Target, a DksA C4-type domain-containing protein from Streptomyces (possibly a single domain of it): MPSRSVPGVGRLPERLSVVRERMGGMELEQALHTARALVLADLVAGEVADAEIVSLVEDSVTHRRWWVEQWPEGAEFVAGLIAQDVQDALLERYGRWPLCPVCLHGGDPHALDVEPELGPDPYWVCPKTAVSVARVGSLGATGGG

Starting binder, a 78-residue minibinder: SKEALIQQAQDLILPFAEPTLRLYNFYKSVADAHKTSKATKQDVSDAYRDFMVSKKRAEKLTKIITADFEAKIEAIEQ

Predicted structure:
Amino acid sequence: MPSRSVPGVGRLPERLSVVRERMGGMELEQALHTARALVLADLVAGEVADAEIVSLVEDSVTHRRWWVEQWPEGAEFVAGLIAQDVQDALLERYGRWPLCPVCLHGGDPHALDVEPELGPDPYWVCPKTAVSVARVGSLGATGGG
Amino acid sequence: SKEALIQQAQDLILPFAEPTLRLYNFYKSVADAHKTSKATKQDVSDAYRDFMVSKKRAEKLTKIITADFEAKIEAIEQ
């Protein structure tokens, strides 16, 4: 009498197992590379991407690589975390970034927030108006012409 | 082991405390500058807000990591 050999848990297709609770090293590196590209795109859009600032991004990526290697469950947070790491680092040396395009001409320039501060698919949000301005990585697409 | 998992959780959380502490110190420096008219009241408010945002993020992350590692510890003890 053949029994159900496995309760079905360990028989998931490899493709489905990739989206579960654990990610392999290649998938973790892809998440980090994507986050890096998104933040760099936003720095380029703001015309603040010079060699010194790019190195701040690389420092954050290096730190978060170690972090997700230790805790792969955090991979969904890295785009938002790297954006915020760079934002914090720029504040200490250069000032607030990215400047809110909704309120730029209002006489009190301020930076956008990353929301959700922890989660996948982060957005730049104006803290004064609660308007979602763009997804992280997409500030250049908002028509800041 | 239980002790190793606790240490790993602490190691993951520690890097979030450092930026929060730096932002607190920056806020204090801006507040001191305001006392001598070298910074505006708005500058102080903005610095405090930045610190509070960082603190809340660190607290939320601490809760998530702690809960996840507690579940891992419980799974081992079963």
């Amino acid at each position: 009498m053949p029994s159900r050999s496995v309760p079905g848990v360990g028989r998931l297709p490899e493709r489905l197992s990739v989206v579960r609770e654990r990610m392999g090293g290649m998938e973790l590196e892809q998440a980090l590379h994507t986050a890096r590209a998104l933040v760099l795109a936003d720095l380029v859009a703001g015309e603040v991407a010079d060699a010194e600032i790019v190195s701040l991004v690389e420092d954050s990526v290096t730190h978060r690589r170690w972090w997700v290697e230790q805790w792969p469950e955090g991979a969904e947070f890295v785009a938002g975390l790297i954006a915020q790491d760079v934002q914090d680092a720029l504040l200490e040396r250069y000032g607030r970034w990215p400047l809110c395009p909704v309120c730029l001409h209002g006489g009190d320039p301020h930076a956008l927030d990353v929301e959700p501060e922890l989660g996948p698919d982060p957005y730049w949000v104006c803290p004064k108006t609660a308007v979602s301005v763009a997804r992280v990585g997409s500030l250049g697409a908002t028509g800041g012409g | 082991s239980k002790e190793a998992l606790i240490q790993q959780a602490q190691d993951l959380i520690l890097p979030f405390a450092e930026p929060t502490l730096r932002l607190y110190n920056f806020y204090k420096s801006v507040a001191d500058a305001h006392k001598t008219s070298k910074a505006t009241k708005q500058d102080v408010s903005d610095a405090y807000r930045d610190f509070m945002v960082s603190k809340k993020r660190a607290e939320k992350l601490t809760k998530i990591i702690t809960a996840d590692f507690e579940a891992k510890i419980e799974a081992i003890e079963q």

Two binder helices lie across a site with an aromatic patch (target W67, W71 and F77) beside a charged region (target D88, E92, R96, D113 and E117). All structures and outcomes here are computed, with no measurements behind them. Every mutation is in the binder, and each mutant is compared with the parent, the best design so far.

First, a quick check on I64Y: gain, loss, or wash?

Prediction: A loss. On helix 2, I64 rests against target W71. Tyrosine reaches target F77 and L118 instead, and binder P15 loses touch with target H63. In this parent, the new packing apparently does not make up for the old.

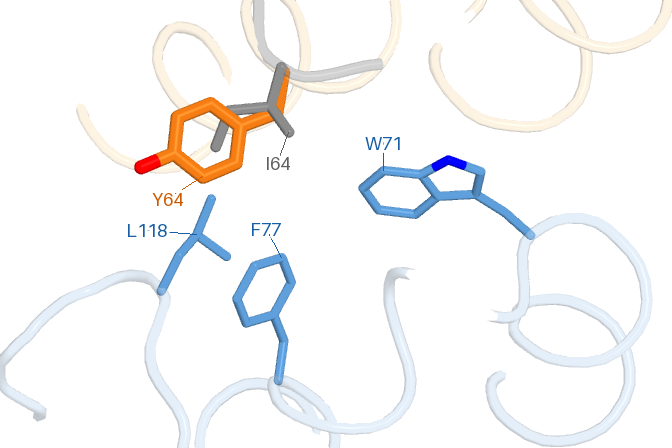
I64Y with target W71, F77 and L118, the old side chain in gray, the new one in orange and the target residues in blue. The close-ups each come from a single predicted structure, whose polar contacts are dashed; the discussion ignores those that don't recur across predictions.

Could you say whether the binder attaches better after L61I?

Prediction: Yes, far better. This helix 2 position keeps its contacts with target W67, F77 and L118 and adds W71. Isoleucine branches closer to the backbone than leucine, a shape that may fit the aromatic patch more snugly. Elsewhere, binder F26 meets target E92, while binder R22 loses its salt bridge there and binder F16 leaves target R64. This mutant becomes the parent.

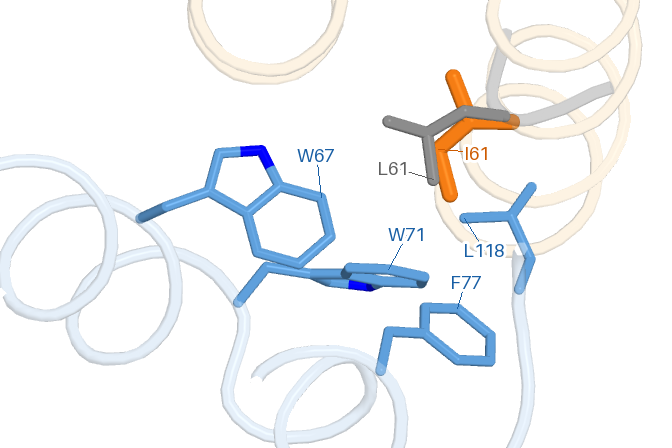
L61I among target W67, W71, F77 and L118.

After R57N, does the binder bind more or less avidly?

Prediction: Far less avidly. From helix 2, R57 forms a salt bridge with target D88, hydrogen-bonds to Q84 and lies along E117 and L118. The short, neutral asparagine keeps only the E117 contact, suggesting that this parent depends on arginine's reach and charge.

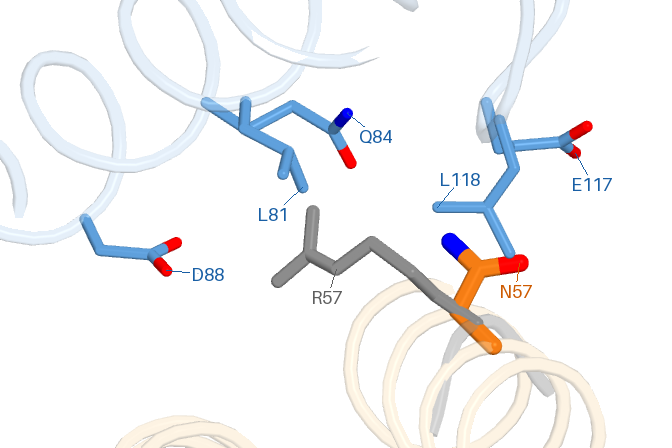
R57N with target L81, Q84, D88, E117 and L118.

If the binder carries I61Q, does binding get stronger?

Prediction: No, it weakens greatly. The mutant has no reliable modelled placement, so its contacts are unknown. A polar amide is probably a poor match for target W67, W71, F77 and L118, which surround the isoleucine.

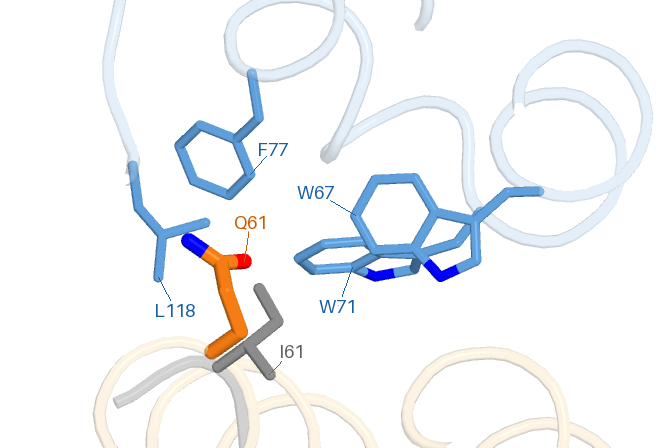
I61Q laid onto the parent's pose, with target W67, W71, F77 and L118.

Is Q8I a gain, a loss, or a wash?

Prediction: A loss. On helix 1, Q8 hydrogen-bonds to the backbone of target Q70. Isoleucine's side chain cannot make that bond and only grazes Q70, while binder R57 loses its packing against target E117. Giving up the bond with nothing in return may explain the drop.

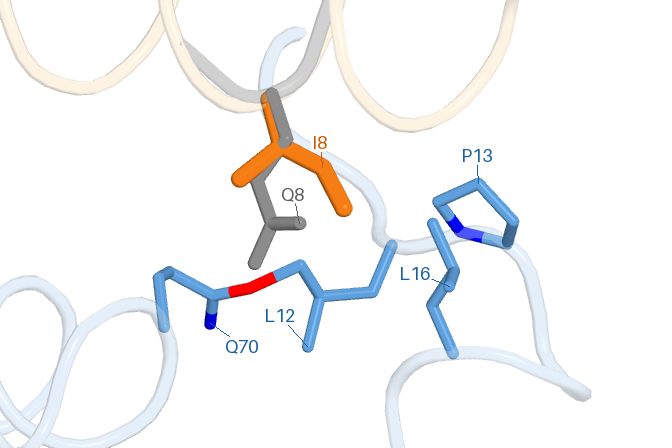
Q8I with target L12, P13, L16 and Q70, the parent laid onto the mutant's pose.

Does the binder attach better after R57M?

Prediction: No, far less well. No dependable bound arrangement emerges. Methionine offers much of arginine's length but cannot reproduce its bonds to target D88 and Q84, so a long, oily chain seems insufficient in this parent.

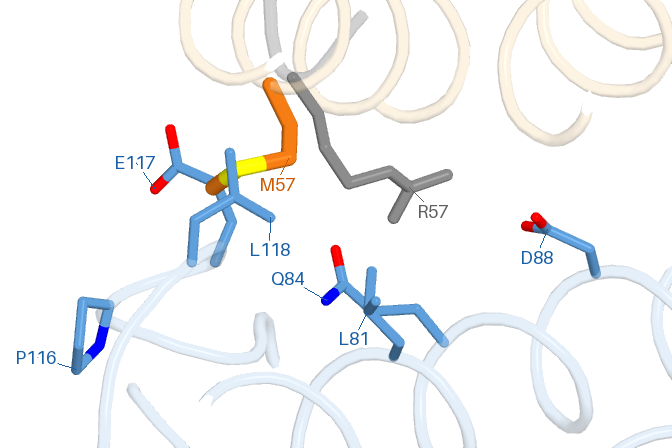
R57M laid onto the parent's pose, with target L81, Q84, D88, P116, E117 and L118.

With R57T, is binding more or less avid?

Prediction: Less avid. The binder shifts, and threonine meets target L40 in place of arginine's partners. Binder P15, Q42 and K60 also leave target H63, D108 and L118, respectively, suggesting that R57 helps hold this parent in position.

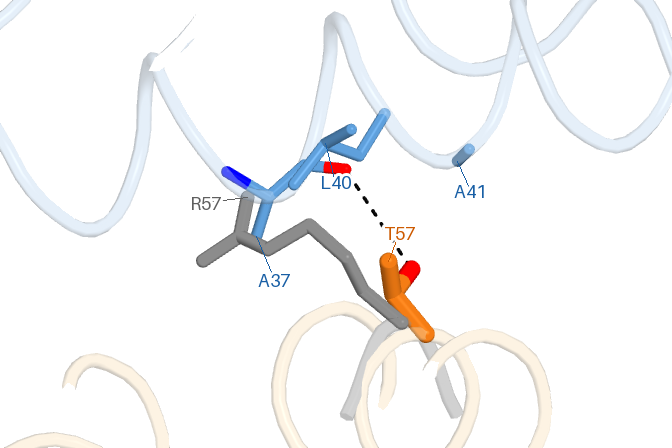
R57T with target A37, L40 and A41, the parent laid onto the mutant's pose.

Would F26M strengthen binding?

Prediction: No, it stays about the same. F26, on helix 1, lies against target L91 and E92, and methionine keeps only L91. The aromatic ring appears dispensable when another hydrophobic side chain covers that leucine.

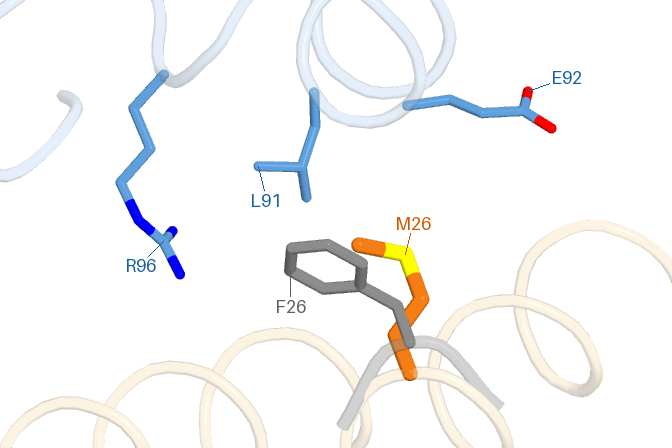
F26M beside target L91, E92 and R96.

D11N together with R57E: gain, loss, or wash?

Prediction: A large loss. The mutant cannot be placed on the target with confidence. In the parent, D11 on helix 1 only brushes target W66, whereas R57 pairs with target D88. Putting a negative charge near target D88 and E117 is the likelier culprit, though neither mutation is tested alone.

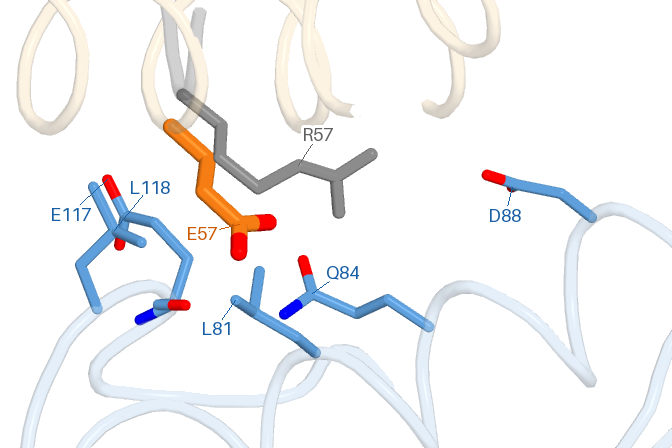
R57E laid onto the parent's pose, with target L81, Q84, D88, E117 and L118.

Could you say whether Q8V with P19Q makes the binder attach better?

Prediction: No, it attaches about as before. Valine gives up the hydrogen bond to the backbone of target Q70. Further along helix 1, glutamine gains one to target D88, which proline scarcely reaches, and binder L12 picks up target W66. The changes may offset each other.

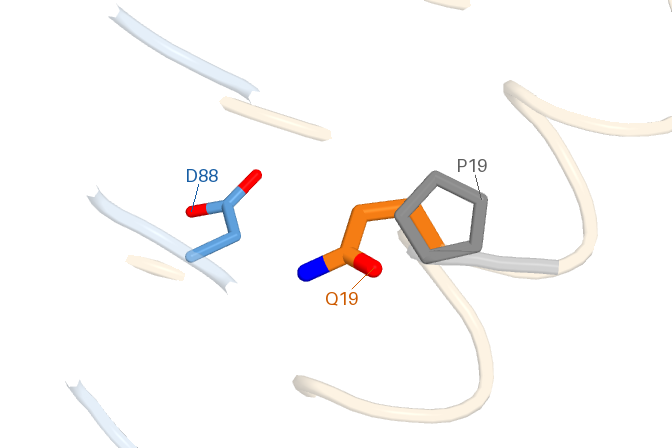
P19Q beside target D88.

After P19Q with D50R, does the binder bind more or less avidly?

Prediction: More avidly. Q19 hydrogen-bonds to target D88. On helix 2, position 50 trades a salt bridge with target R96 for one with D88 and settles against Q87 and L91. Binder R22 and D43 gain salt bridges to target E92 and R96, respectively, and binder L23 meets target D88, while R57 loses its bridge to it. Surrounding this acidic residue with new partners plausibly helps, but neither mutation can take sole credit. Both are carried into the new parent.

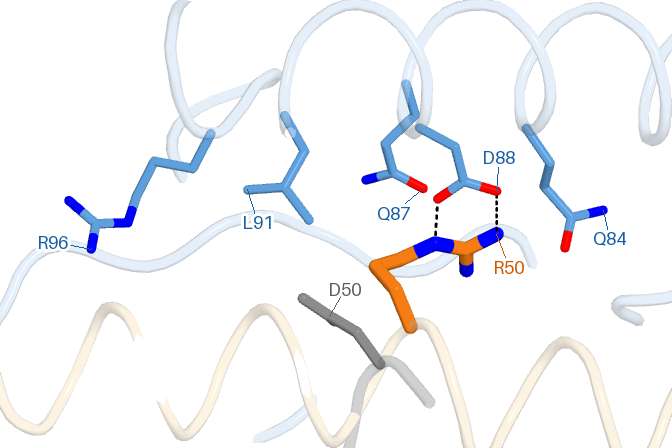
D50R with target Q84, Q87, D88, L91 and R96.

If the binder carries R49H and V53E, does binding get stronger?

Prediction: No, it stays about the same. On helix 2, histidine replaces the salt bridge to target D113 with a hydrogen bond and leaves P127. E53 gives up valine's packing against target E117 and brings a like charge near D113. Binder K56 also loses target E117, but new hydrogen bonds from binder Q42 and R50 to the target's P109 backbone and Q87 may compensate.

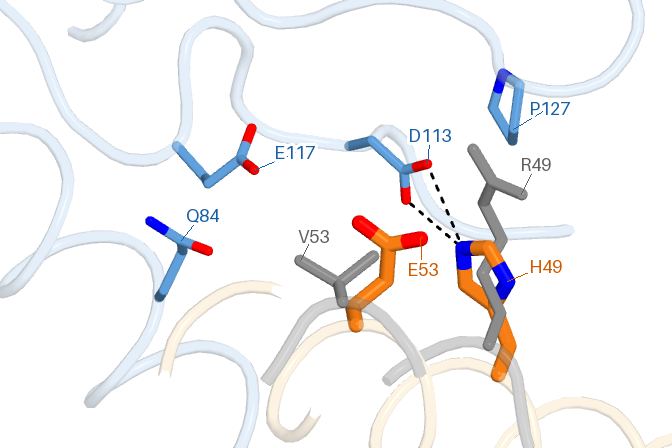
R49H and V53E with target Q84, D113, E117 and P127.

A quick check on D43T: gain, loss, or wash?

Prediction: A wash. This helix 2 position loses its salt bridge to target R96, while binder R50 gains hydrogen bonds to target Q84 and Q87. Binder D46 also pairs with R96, which may make D43 expendable.

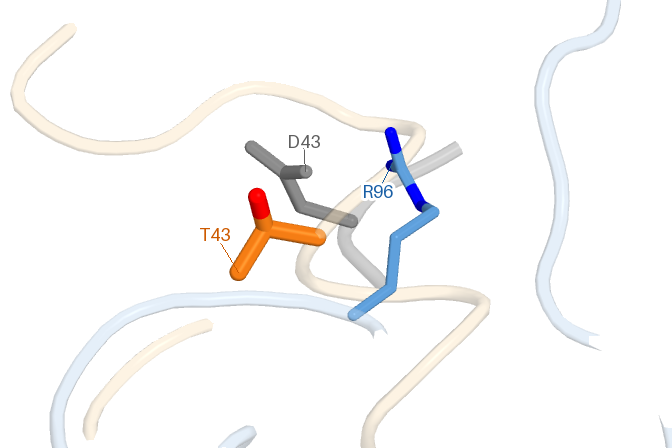
D43T beside target R96.

Does the binder attach better with D46F and K72M?

Prediction: No, about as before. Both helix 2 mutations remove salt bridges, to target R96 and E73 respectively. F46 lies against target L91, R96 and A111, while M72 finds no lasting partner. The new packing, along with a hydrogen bond from binder R50 to target Q84, may balance the lost charge pairs.

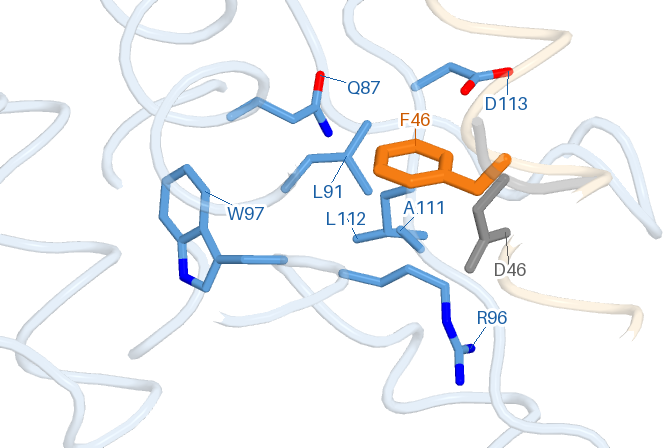
D46F with target Q87, L91, R96, W97, A111, L112 and D113.

After D46E and I64W, is binding more or less avid?

Prediction: Apparently neither. E46 touches target R96 and H110 and hydrogen-bonds to the A111 backbone, but lacks aspartate's salt bridge. W64 leaves target W71 for F77 and L118, and binder K72 loses its bridge to target E73. Tyrosine at position 64 makes the same exchange of partners and fares worse, so that exchange alone does not explain both outcomes.

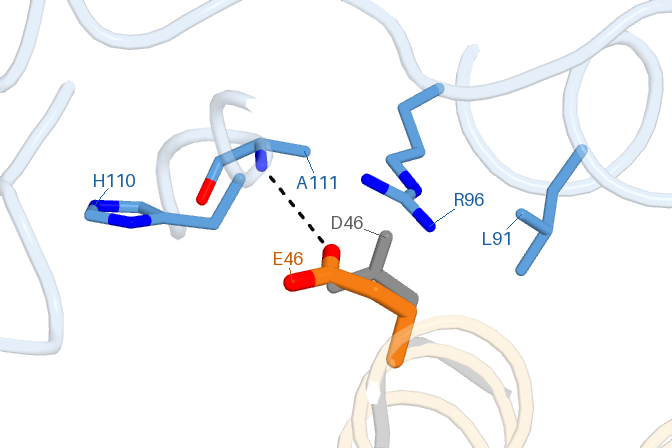
D46E with target L91, R96, H110 and A111.

Would R49Y with R57S strengthen binding?

Prediction: No, it stays about the same. Tyrosine hydrogen-bonds to target D113 in place of a salt bridge. Serine loses target L81 and Q84 and only skims E117 and L118, while binder Q19 switches its hydrogen bond from target D88 to D85. R57 may matter less now that R50 supplies the bridge to D88, although help from R49Y cannot be excluded.

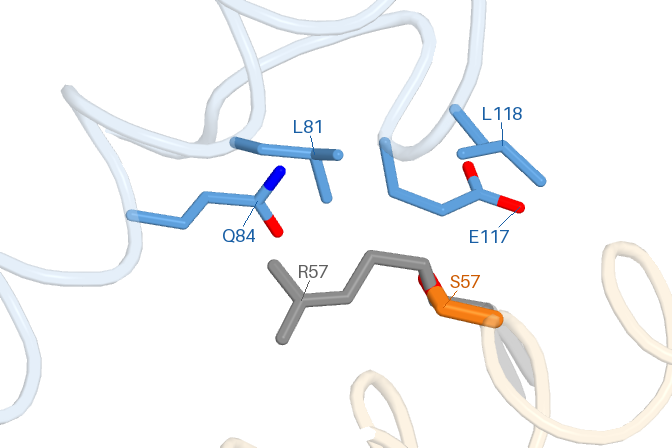
R57S with target L81, Q84, E117 and L118.

Is K56Y a gain, a loss, or a wash?

Prediction: A wash. On helix 2, tyrosine keeps lysine's packing against target E117 without the salt bridge, and binder R50 gains a hydrogen bond to target Q84. The charge seems optional, perhaps because binder K60 also pairs with E117.

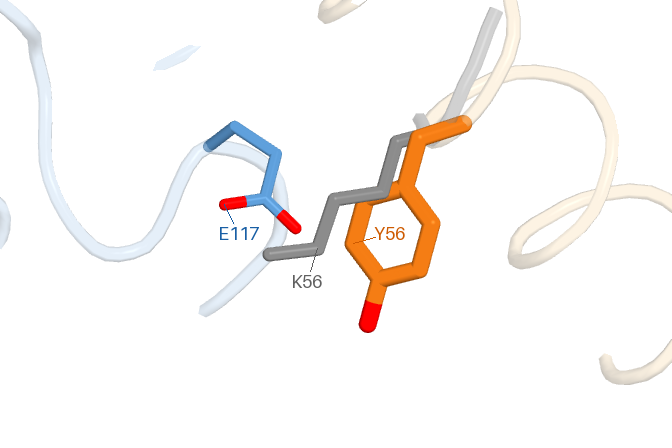
K56Y beside target E117.

Which design comes out best overall?

The binder carrying P19Q, D50R and L61I is predicted to bind far better than the start, and its interface is modelled with confidence.

Its sequence: SKEALIQQAQDLILPFAEQTLRLYNFYKSVADAHKTSKATKQDVSDAYRRFMVSKKRAEKITKIITADFEAKIEAIEQ

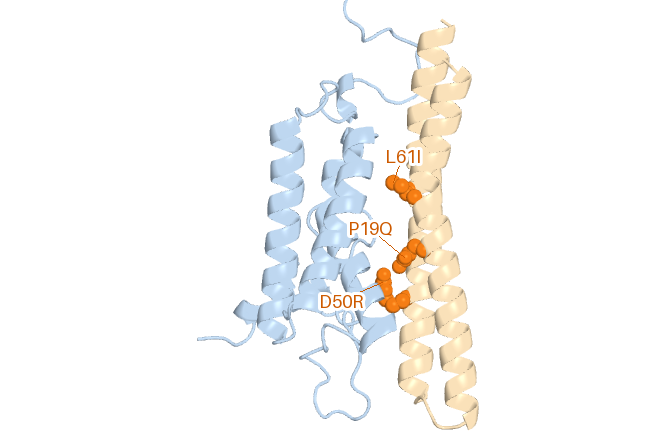
The final complex, with the target pale blue, the binder pale orange and the P19Q, D50R and L61I side chains as orange spheres.

What does this target want from a binder?

At the aromatic patch, the predictions favor well-fitted hydrophobic side chains, above all isoleucine at binder position 61 against target W67, W71, F77 and L118. Binder L12, F16, I64, I65 and F69 complete the packing, and Q8 adds a hydrogen bond to the target backbone nearby.

In the charged region, they favor an arginine within reach of target D88. Binder R57 fills that role at first, and the preferred arrangement uses R50 together with a hydrogen-bonding Q19. Binder positions 26, 43, 46, 49, 53, 56 and 72 tolerate the substitutions tried, several only tested in pairs, without predicted gain.

The predictions argue against polar glutamine at position 61, against I64Y or Q8I alone, and against replacing R57 when no other binder residue forms a salt bridge with target D88.